# Antibody variants against the NorC carrier domain

The target is the carrier domain of NorC, a protein of the spectinabilin polyketide synthase system in Streptomyces orinoci. The site spans neighboring helices and an adjoining loop, offering exposed backbone, small nonpolar patches and several arginines.

Target sequence: LPESERERAVLHTVCEQAAVVLNLTSAADLDTGKAFTDLGFVSMTAMELRNRLATATGIRLTPTAAFDHPTPEKLAAHLLSRL

The binder is an antibody Fv, numbered sequentially along each chain.

Starting design: VH: EVQLVESGGGLVQPGGSLRLSCAASGFTFSFYFMNWVRQAPGKGLEWVGEIKTKLRSYTTHYAESVKGRFTISRDDSKNSLYLQMNSLKTEDTAVYYCARVVWEQANNGLTAPSLDPWGQGTTVTVSS VL: DIVMTQTPLSLSVTPGQPASISCKSSQSLVDEDGYQNLNWVLQKPGQSPQRLIYEASTRASGVPDRFSGSGSGTDFTLKISRVEAEDVGVYYCMQMLDNPTFGQGTKLEIK

The two are predicted to dock like this:
């Protein structure tokens, strides 16, 4: 994929997985600039998101990845830098 | 229920071709790397190859024993994994399994890869 | 390719007794991040393989606690504290540091 399309694809994946973890019907309403804690994540759901994103990317992620990179945009940027 | 079902096995002559399929259900197939693993009669497990996701450009990797002869592909819209086998040899005779790659939390807190689940397998026999 | 060597290749165990299987890799499976990259897989008679242990020591969901994995670097061990009849089958170690490779398998039988 071209680099710019990869950026959008990674962010889309983060949002889709976040919506699944939060049991939302659609990722479309997630504010990608908002902290995961403000989107409703807690330690358990943040770790679930981490596991799902590691599976989708093949990238090792720490237990605190969603807090170290605290918005969908920041986490997507971290994942992209590691691809 | 997470499920993988292989199909397409059969009897084929040396030098022939065969295409295997693996149908996935119960999970979002497009988010998972997929592997093929085979087992010759009376023998152990041998990894055949892997295909990654669209996010990883569908990159493929192969065991040296099949490189250049086998091609792994996937169709995410059909939840299906494929193995195209060309220039088949008698040593390719085996049960072929598909398996899903997952990364899950381990005791050390890190995410770690493993293969889960495995399909039921499909039998390929290459003989004159 | 990373060569995985299992010993023994066959075990015959009296029910209730322990079993131990060794797996050695031709190079360290520890990556730069400290990840062990070692899995154990069980194939029961007539069945497809199933995940048993990942990351050297983490039991997969549903695996009884009589199974334990240990080791690091190049030397890994699977132990069964008390073998039961349902444990018969072939046990494989598998590395996922690079393109996966399997040990030869260890066939566990009941005496």
């Amino acid at each position: 994929l071209p680099e710019s399309e990869r950026e959008r694809a990674v962010l889309h994946t983060v949002c889709e997985q976040a919506a699944v973890v939060l049991n939302l019907t659609s990722a479309a309403d997630l504010d990608t600039g908002k902290a995961f804690t403000d989107l409703g994540f807690v330690s358990m759901t943040a770790m679930e998101l981490r596991n799902r994103l590691a599976t989708a990317t093949g990238i090792r992620l720490t237990p605190t990845a969603a807090f170290d990179h605290p918005t969908p945009e920041k986490l997507a940027a971290h994942l992209l830098s590691r691809l | 229920e997470v499920q993988l079902v292989e199909s397409g096995g059969g009897l084929v002559q040396p030098g022939g071709s065969l295409r295997l399929s693996c149908a996935a259900s119960g999970f979002t197939f497009s988010f998972y790397f997929m592997n093929w693993v085979r087992q010759a009669p009376g023998k152990g497990l041998e990894w055949v190859g892997e295909i990654k996701t669209k996010l990883r450009s569908y990159t493929t990797h192969y065991a040296e024993s099949v490189k250049g002869r086998f091609t792994i592909s996937r169709d995410d819209s059909k939840n299906s994994l494929y193995l195209q086998m060309n220039s088949l040899k008698t040593e390719d005779t085996a049960v072929y399994y598909c398996a899903r790659v997952v990364w899950e939390q381990a005791n050390n807190g890190l995410t770690a890869p493993s293969l889960d689940p495995w399909g039921q397998g499909t039998t390929v026999t290459v003989s004159s | 390719d990373i060569v995985m060597t299992q010993t023994p290749l066959s075990l015959s165990v009296t029910p209730g007794q322990p079993a131990s299987i060794s797996c050695k890799s031709s190079q360290s499976l520890v990556d730069e991040d400290g990840y062990q990259n070692l899995n154990w897989v069980l194939q029961k008679p007539g069945q497809s393989p199933q995940r048993l242990i990942y990351e050297a020591s983490t039991r997969a969901s549903g695996v009884p606690d009589r199974f334990s994995g240990s080791g690091s670097g190049t030397d890994f061990t699977l132990k069964i504290s008390r073998v039961e009849a349902e444990d018969v089958g072939v046990y494989y170690c598998m590395q996922m540091l690079d393109n996966p490779t399997f040990g030869q398998g260890t066939k566990l039988e009941i005496k």

All structures and binding effects here come from computation, and none is an experimental finding. Each step is compared with the working design, the best variant up to that point.

## The heavy-chain loops and the target helices

Step 1. Heavy-chain F31, in CDR-H1, rests against target E16 and Q17. Heavy-chain W103, in CDR-H3, covers target A54, T55, G58 and R60, and its backbone hydrogen-bonds to T55. Do F31V and W103Y together bring stronger binding?

Prediction: No; binding roughly matches the working design, which stays. V31 shifts to target A56, while Y103 preserves the tryptophan's contacts, suggesting that another aromatic ring can serve. Heavy-chain P113 reaches target R60, and heavy-chain G109 loses its bond to target R50.

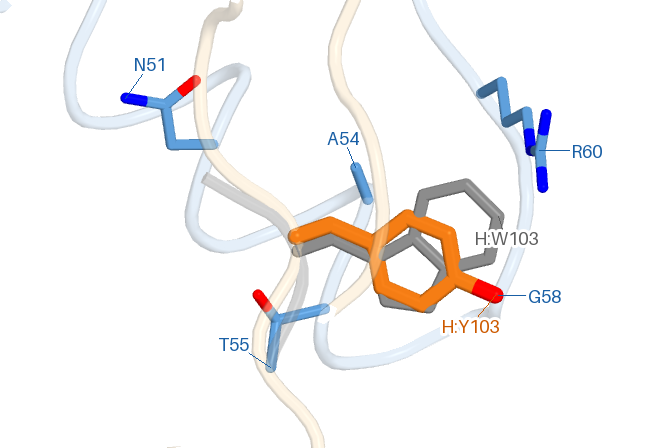
Heavy-chain W103Y, with the old side chain gray, the new one orange, and target N51, A54, T55, G58 and R60 blue. Throughout, dashed lines are the polar contacts of just the one model drawn; the discussion ignores those that don't recur across predictions.

Step 2. Will heavy-chain F31L, replacing the ring beside target E16 and Q17, let the binder engage more strongly?

Prediction: No, about as strongly, so F31 stays. Leucine only grazes target Q17, T55 and A56, which suggests that the ring's packing contributes little.

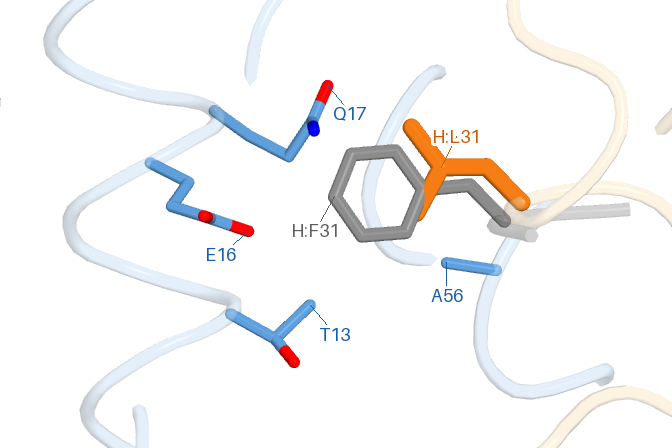
Heavy-chain F31L with target T13, E16, Q17 and A56.

Step 3. Heavy-chain V102, in CDR-H3, just brushes target T55. Is V102Q expected to keep, gain or lose binding?

Prediction: Likely to keep it, and the swap is not adopted. Glutamine finds no lasting partner. Heavy-chain G109 and T111 lose contact with target R50, and T111 also leaves target A54, apparently at little cost.

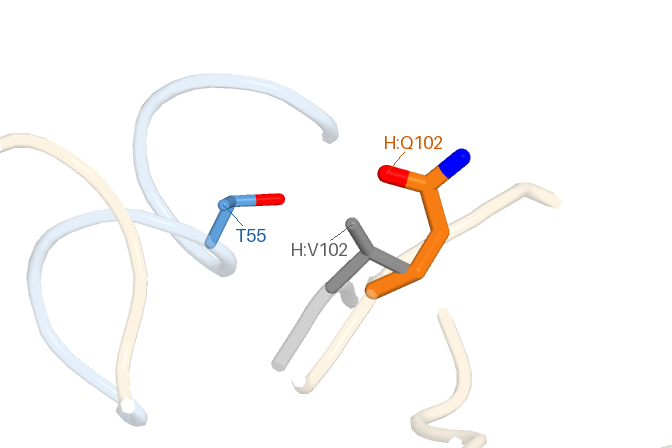
Heavy-chain V102Q with target T55.

Step 4. Heavy-chain R56, in CDR-H2, hydrogen-bonds to the backbone of target T57 and lies against target L83. Is R56S harmful or helpful?

Prediction: Harmful, apparently, so R56 stays. Serine hardly reaches either partner, and heavy-chain T111 comes away from target R50. Arginine's length probably matters, letting it deliver a hydrogen bond while also providing a packing surface.

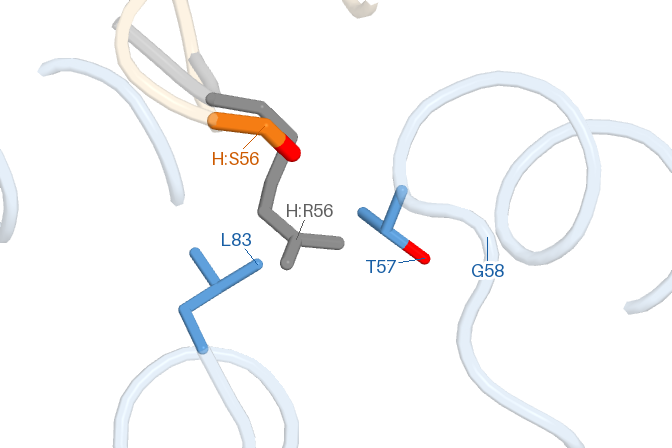
Heavy-chain R56S with target T57, G58 and L83.

Step 5. Heavy-chain R56F replaces the same arginine at target T57 and L83, while heavy-chain E104N changes a CDR-H3 residue that skims target N51. Would this variant bind more weakly or more strongly?

Prediction: Far more weakly, most likely, and both swaps are dropped. The binder cannot be placed reliably, so there are no contacts to interpret. Losing arginine is a plausible cause given step 4, but E104N may contribute.

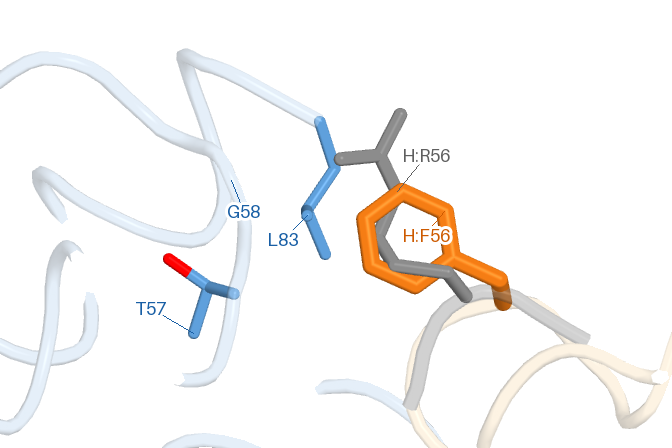
Heavy-chain R56F with target T57, G58 and L83.

Step 6. Heavy-chain Y32, in CDR-H1, sits against target T55, and the backbone of heavy-chain G109, in CDR-H3, hydrogen-bonds to target R50. Do Y32L and G109Y strengthen binding?

Prediction: No, binding weakens greatly, and neither is kept. L32 still meets target T55, while Y109 trades the R50 bond for contact with target P63. Despite some new contacts elsewhere, heavy-chain W103 loses target A54 and its bond to T55, and heavy-chain L55 leaves target A9. Replacing a flexible glycine may distort CDR-H3, though this step cannot separate the swaps.

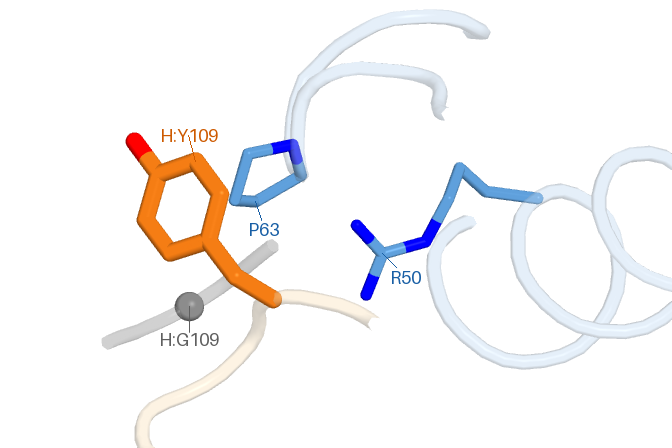
Heavy-chain G109Y with target R50 and P63.

Step 7. Heavy-chain F31 touches target E16 and Q17, and heavy-chain T53, in CDR-H2, hydrogen-bonds to the backbone of target A56. Will F31D with T53N let the binder engage more strongly?

Prediction: Yes, more strongly, and both enter the working design. D31 forms a hydrogen bond to target Q17, and N53 maintains the bond to target A56. A polar partner may suit that glutamine better than a nonpolar ring does, but neither swap can be credited alone.

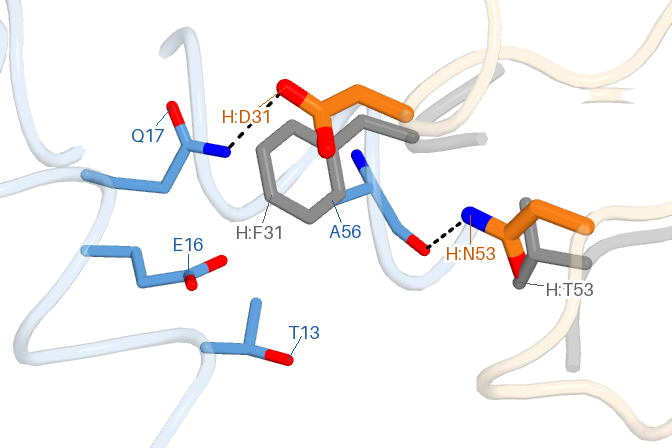
Heavy-chain F31D and T53N with target T13, E16, Q17 and A56.

## Around the target loop at R60

Step 8. Heavy-chain T111, in CDR-H3, now lies against target R50 and A54. Its backbone hydrogen-bonds to target R60 and L61, and its hydroxyl bonds to the L61 backbone. Should we expect T111A to keep, gain or lose binding?

Prediction: Likely to gain binding, so A111 is carried forward. Alanine nestles against target R50 and N51 without those hydrogen bonds. Heavy-chain R56 adds packing with target T57, and heavy-chain Q105 exchanges its R50 bond for contact with target M47. Heavy-chain L110 leaves target T62, and light-chain E55 loses its salt bridge to target R60. A smaller residue may fit more easily, but the contacts do not explain the gain.

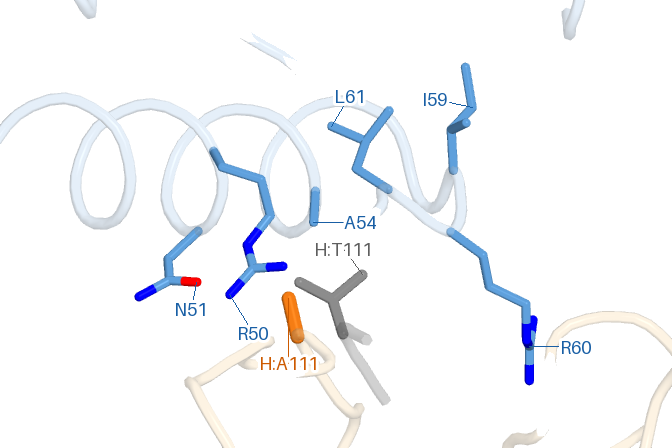
Heavy-chain T111A with target R50, N51, A54, I59, R60 and L61.

Step 9. Light-chain Y35, in CDR-L1, leans on target R60. Does Y35R help or harm?

Prediction: It apparently does great harm, and is set aside. R35 makes no stable target contact, and heavy-chain A111 loses target N51. Placing a positive charge near target R60 probably causes repulsion.

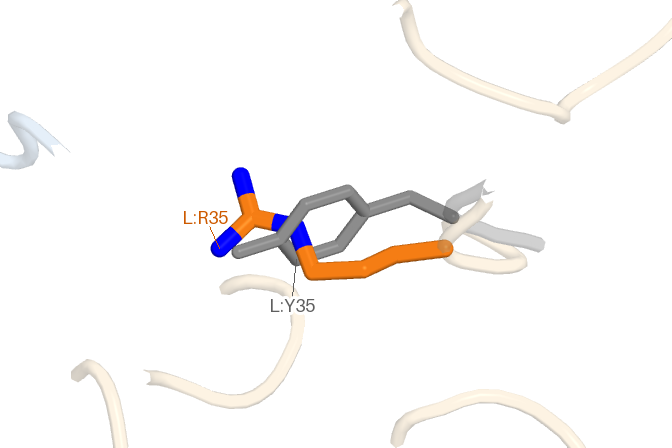
Light-chain Y35R, with the old binder overlaid on the new pose and no target residue near enough to draw.

Step 10. Light-chain Y35G removes the side chain beside target R60 altogether. Would binding be weaker or stronger?

Prediction: Stronger, most likely, and G35 joins the working design. Glycine scarcely meets R60, but heavy-chain L110 settles against target R60 and T62, and heavy-chain Q105 regains its bond to target R50. Heavy-chain R56 and A111 give up packing with target T57 and N51, respectively. Removing the ring may make room for CDR-H3 without adding the charge tried in step 9.

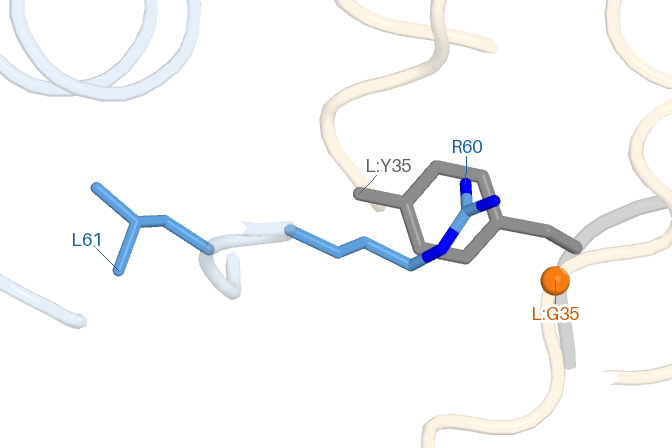
Light-chain Y35G with target R60 and L61.

Step 11. In CDR-L1, light-chain D31 forms a salt bridge with target R60, while light-chain D33 touches R60 and pairs with target R82. Does lengthening both, through D31E and D33E, bring stronger binding?

Prediction: No; binding is about level, and the aspartates stay. E31 keeps the salt bridge and also lies along R60. E33 moves to target T62, while light-chain E32 takes over the pairing with R82. This acidic loop seems able to satisfy the arginines in more than one way.

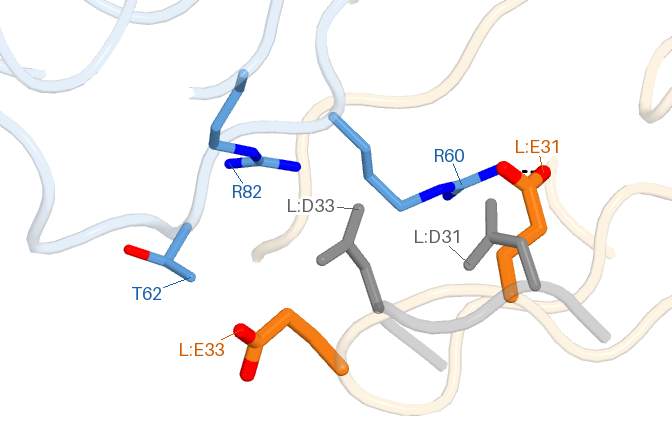
Light-chain D31E and D33E with target R60, T62 and R82.

## The surfaces facing CDR-H2 and CDR-H3

Step 12. Heavy-chain G109 meets target R50 through a backbone hydrogen bond. Will G109W let the binder hold the target more strongly?

Prediction: No, less strongly, so glycine stays. Tryptophan retains the bond and adds packing with target M47 and P63, so the contacts do not account for the loss. The loop may need a backbone shape that glycine adopts more easily, which would also fit step 6.

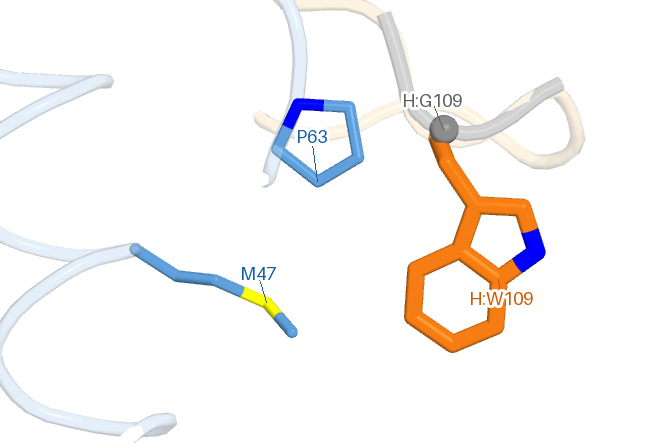
Heavy-chain G109W with target M47 and P63.

Step 13. Heavy-chain L55, in CDR-H2, covers A9, V10 and T13 on a target helix. Is L55D expected to keep, gain or lose binding?

Prediction: Likely to lose binding, and L55 remains. Aspartate touches and hydrogen-bonds to T13 but abandons A9 and V10, while heavy-chain R56 gains packing with target T57. The new bond probably cannot repay the cost of bringing a charge to a largely nonpolar patch.

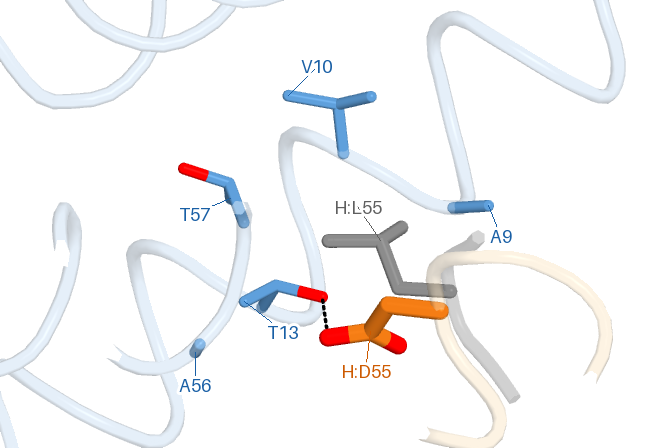
Heavy-chain L55D with target A9, V10, T13, A56 and T57.

Step 14. In the working design, heavy-chain A111 touches target R50, and its backbone now hydrogen-bonds to target R60 and L61. Is A111Y harmful or helpful?

Prediction: Very harmful, apparently, so alanine stays. Tyrosine keeps these contacts, bonds to R50 and presses against target N51, A54 and L61. However, heavy-chain Q105 loses target M47 and R50, and heavy-chain F33 loses target T57. The ring probably crowds its neighbors, consistent with alanine also outranking threonine.

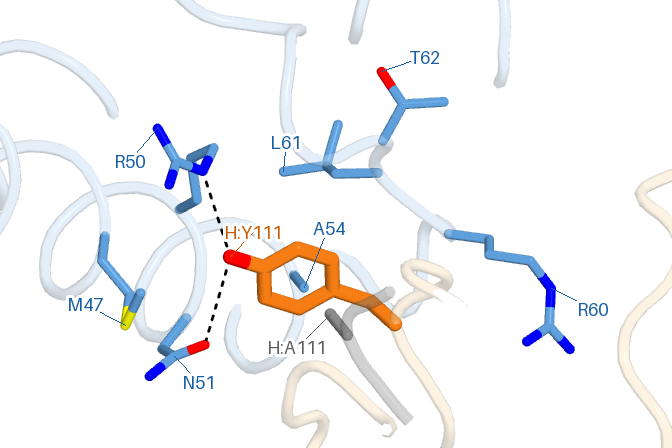
Heavy-chain A111Y with target M47, R50, N51, A54, R60, L61 and T62.

## Target Q17 and the neighbors of R60

Step 15. Heavy-chain D31 hydrogen-bonds to target Q17, and heavy-chain L110, in CDR-H3, spans target R60 and T62. Would D31N with L110P bind more weakly or more strongly?

Prediction: More weakly, most likely, and neither is retained. N31 loses the bond and only brushes the target, while P110 keeps R60 but not T62. The backbone of heavy-chain Q105 gains a bond to target N51. Either lost contact could matter, as could proline's constraint on the loop.

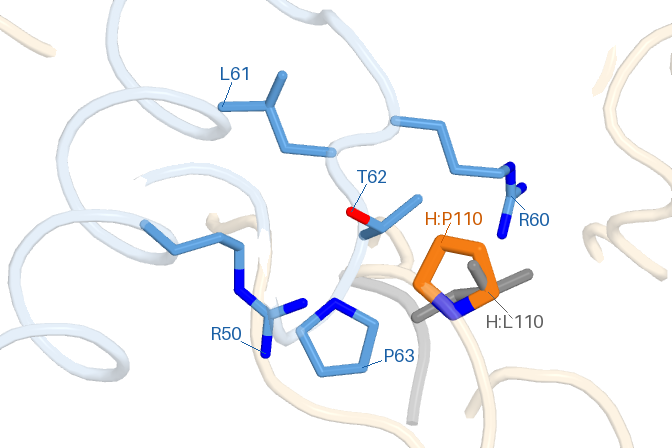
Heavy-chain L110P with target R50, R60, L61, T62 and P63.

Step 16. Light-chain N37, in CDR-L1, hydrogen-bonds to target R60, as the backbone of heavy-chain G109 does to target R50. Does combining light-chain N37Y with heavy-chain G109W strengthen binding?

Prediction: No, binding weakens, and the working design stands. Both bonds survive, Y37 adds packing with R60, and W109 again reaches target M47 and P63. Heavy-chain Q105 loses its R50 bond, and heavy-chain L110 leaves target T62. G109W is unfavorable alone and may explain the result; N37Y does not rescue it.

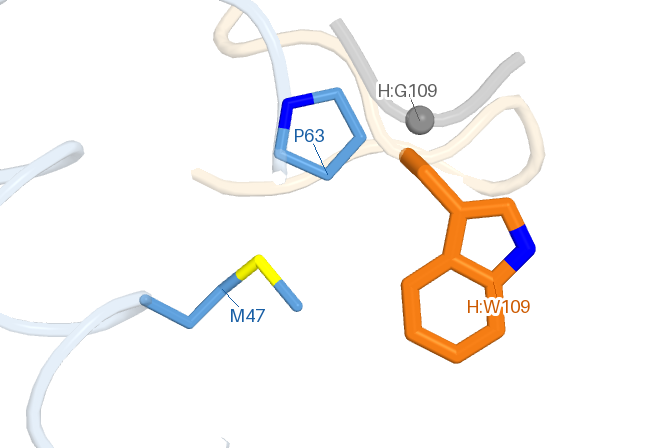
Heavy-chain G109W with target M47 and P63.

Step 17. Heavy-chain W103 now covers target A54, T55, G58, I59 and R60, with its backbone bonded to T55. Will W103Y alone let the binder engage more strongly?

Prediction: No, about as strongly, so W103 stays. Tyrosine gives up I59 and R60, keeps the rest and hydrogen-bonds to the G58 backbone. Packing with target R60 is lost by heavy-chain L110 and gained by light-chain D31. The new bond may offset the smaller ring.

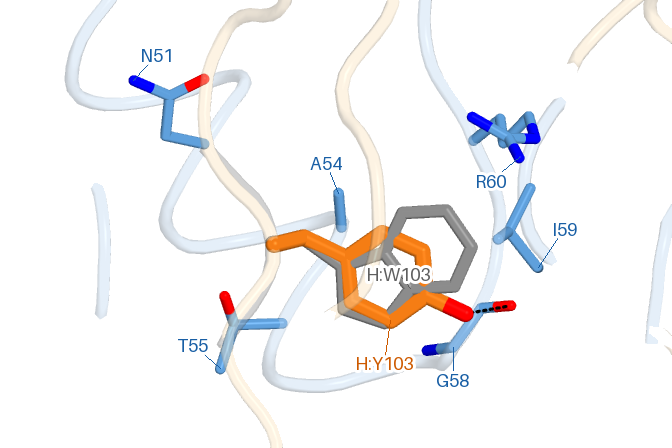
Heavy-chain W103Y with target N51, A54, T55, G58, I59 and R60.

## The whole interface

The best design overall carries heavy-chain F31D, T53N and T111A with light-chain Y35G. It is predicted to bind far better than the start, and its interface is modelled with confidence.

Final design: VH: EVQLVESGGGLVQPGGSLRLSCAASGFTFSDYFMNWVRQAPGKGLEWVGEIKNKLRSYTTHYAESVKGRFTISRDDSKNSLYLQMNSLKTEDTAVYYCARVVWEQANNGLAAPSLDPWGQGTTVTVSS VL: DIVMTQTPLSLSVTPGQPASISCKSSQSLVDEDGGQNLNWVLQKPGQSPQRLIYEASTRASGVPDRFSGSGSGTDFTLKISRVEAEDVGVYYCMQMLDNPTFGQGTKLEIK

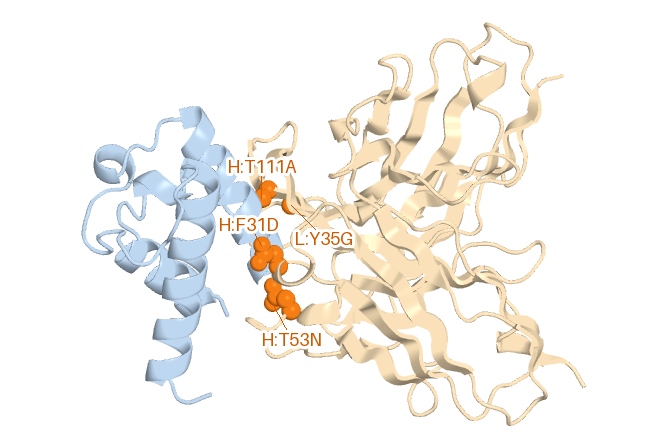
The final complex, with the target pale blue, the binder pale orange and side chains that differ from the start as orange spheres.

Along the target helices, the predictions favor nonpolar heavy-chain L55 over target A9 and V10, and the long heavy-chain R56 reaching target T57 and L83. They also favor heavy-chain D31 and N53, as a pair, bonding to target Q17 and A56. At heavy-chain position 103, either tryptophan or tyrosine can cover target A54, T55 and G58.

Near target R50 and the loop, the predictions favor a compact CDR-H3, with heavy-chain G109 and A111 bonding through their backbones while Q105 and L110 supply side-chain contacts. On the light chain, they favor glycine at 35, with acidic D31, D33 and E55 and polar N37 serving target R60 and R82.

They argue against bulk at heavy-chain 109 or 111, an acid at heavy-chain 55, loss of heavy-chain R56, and a positive charge at light-chain 35. On this surface, a larger side chain can touch more of the target and still lower predicted binding.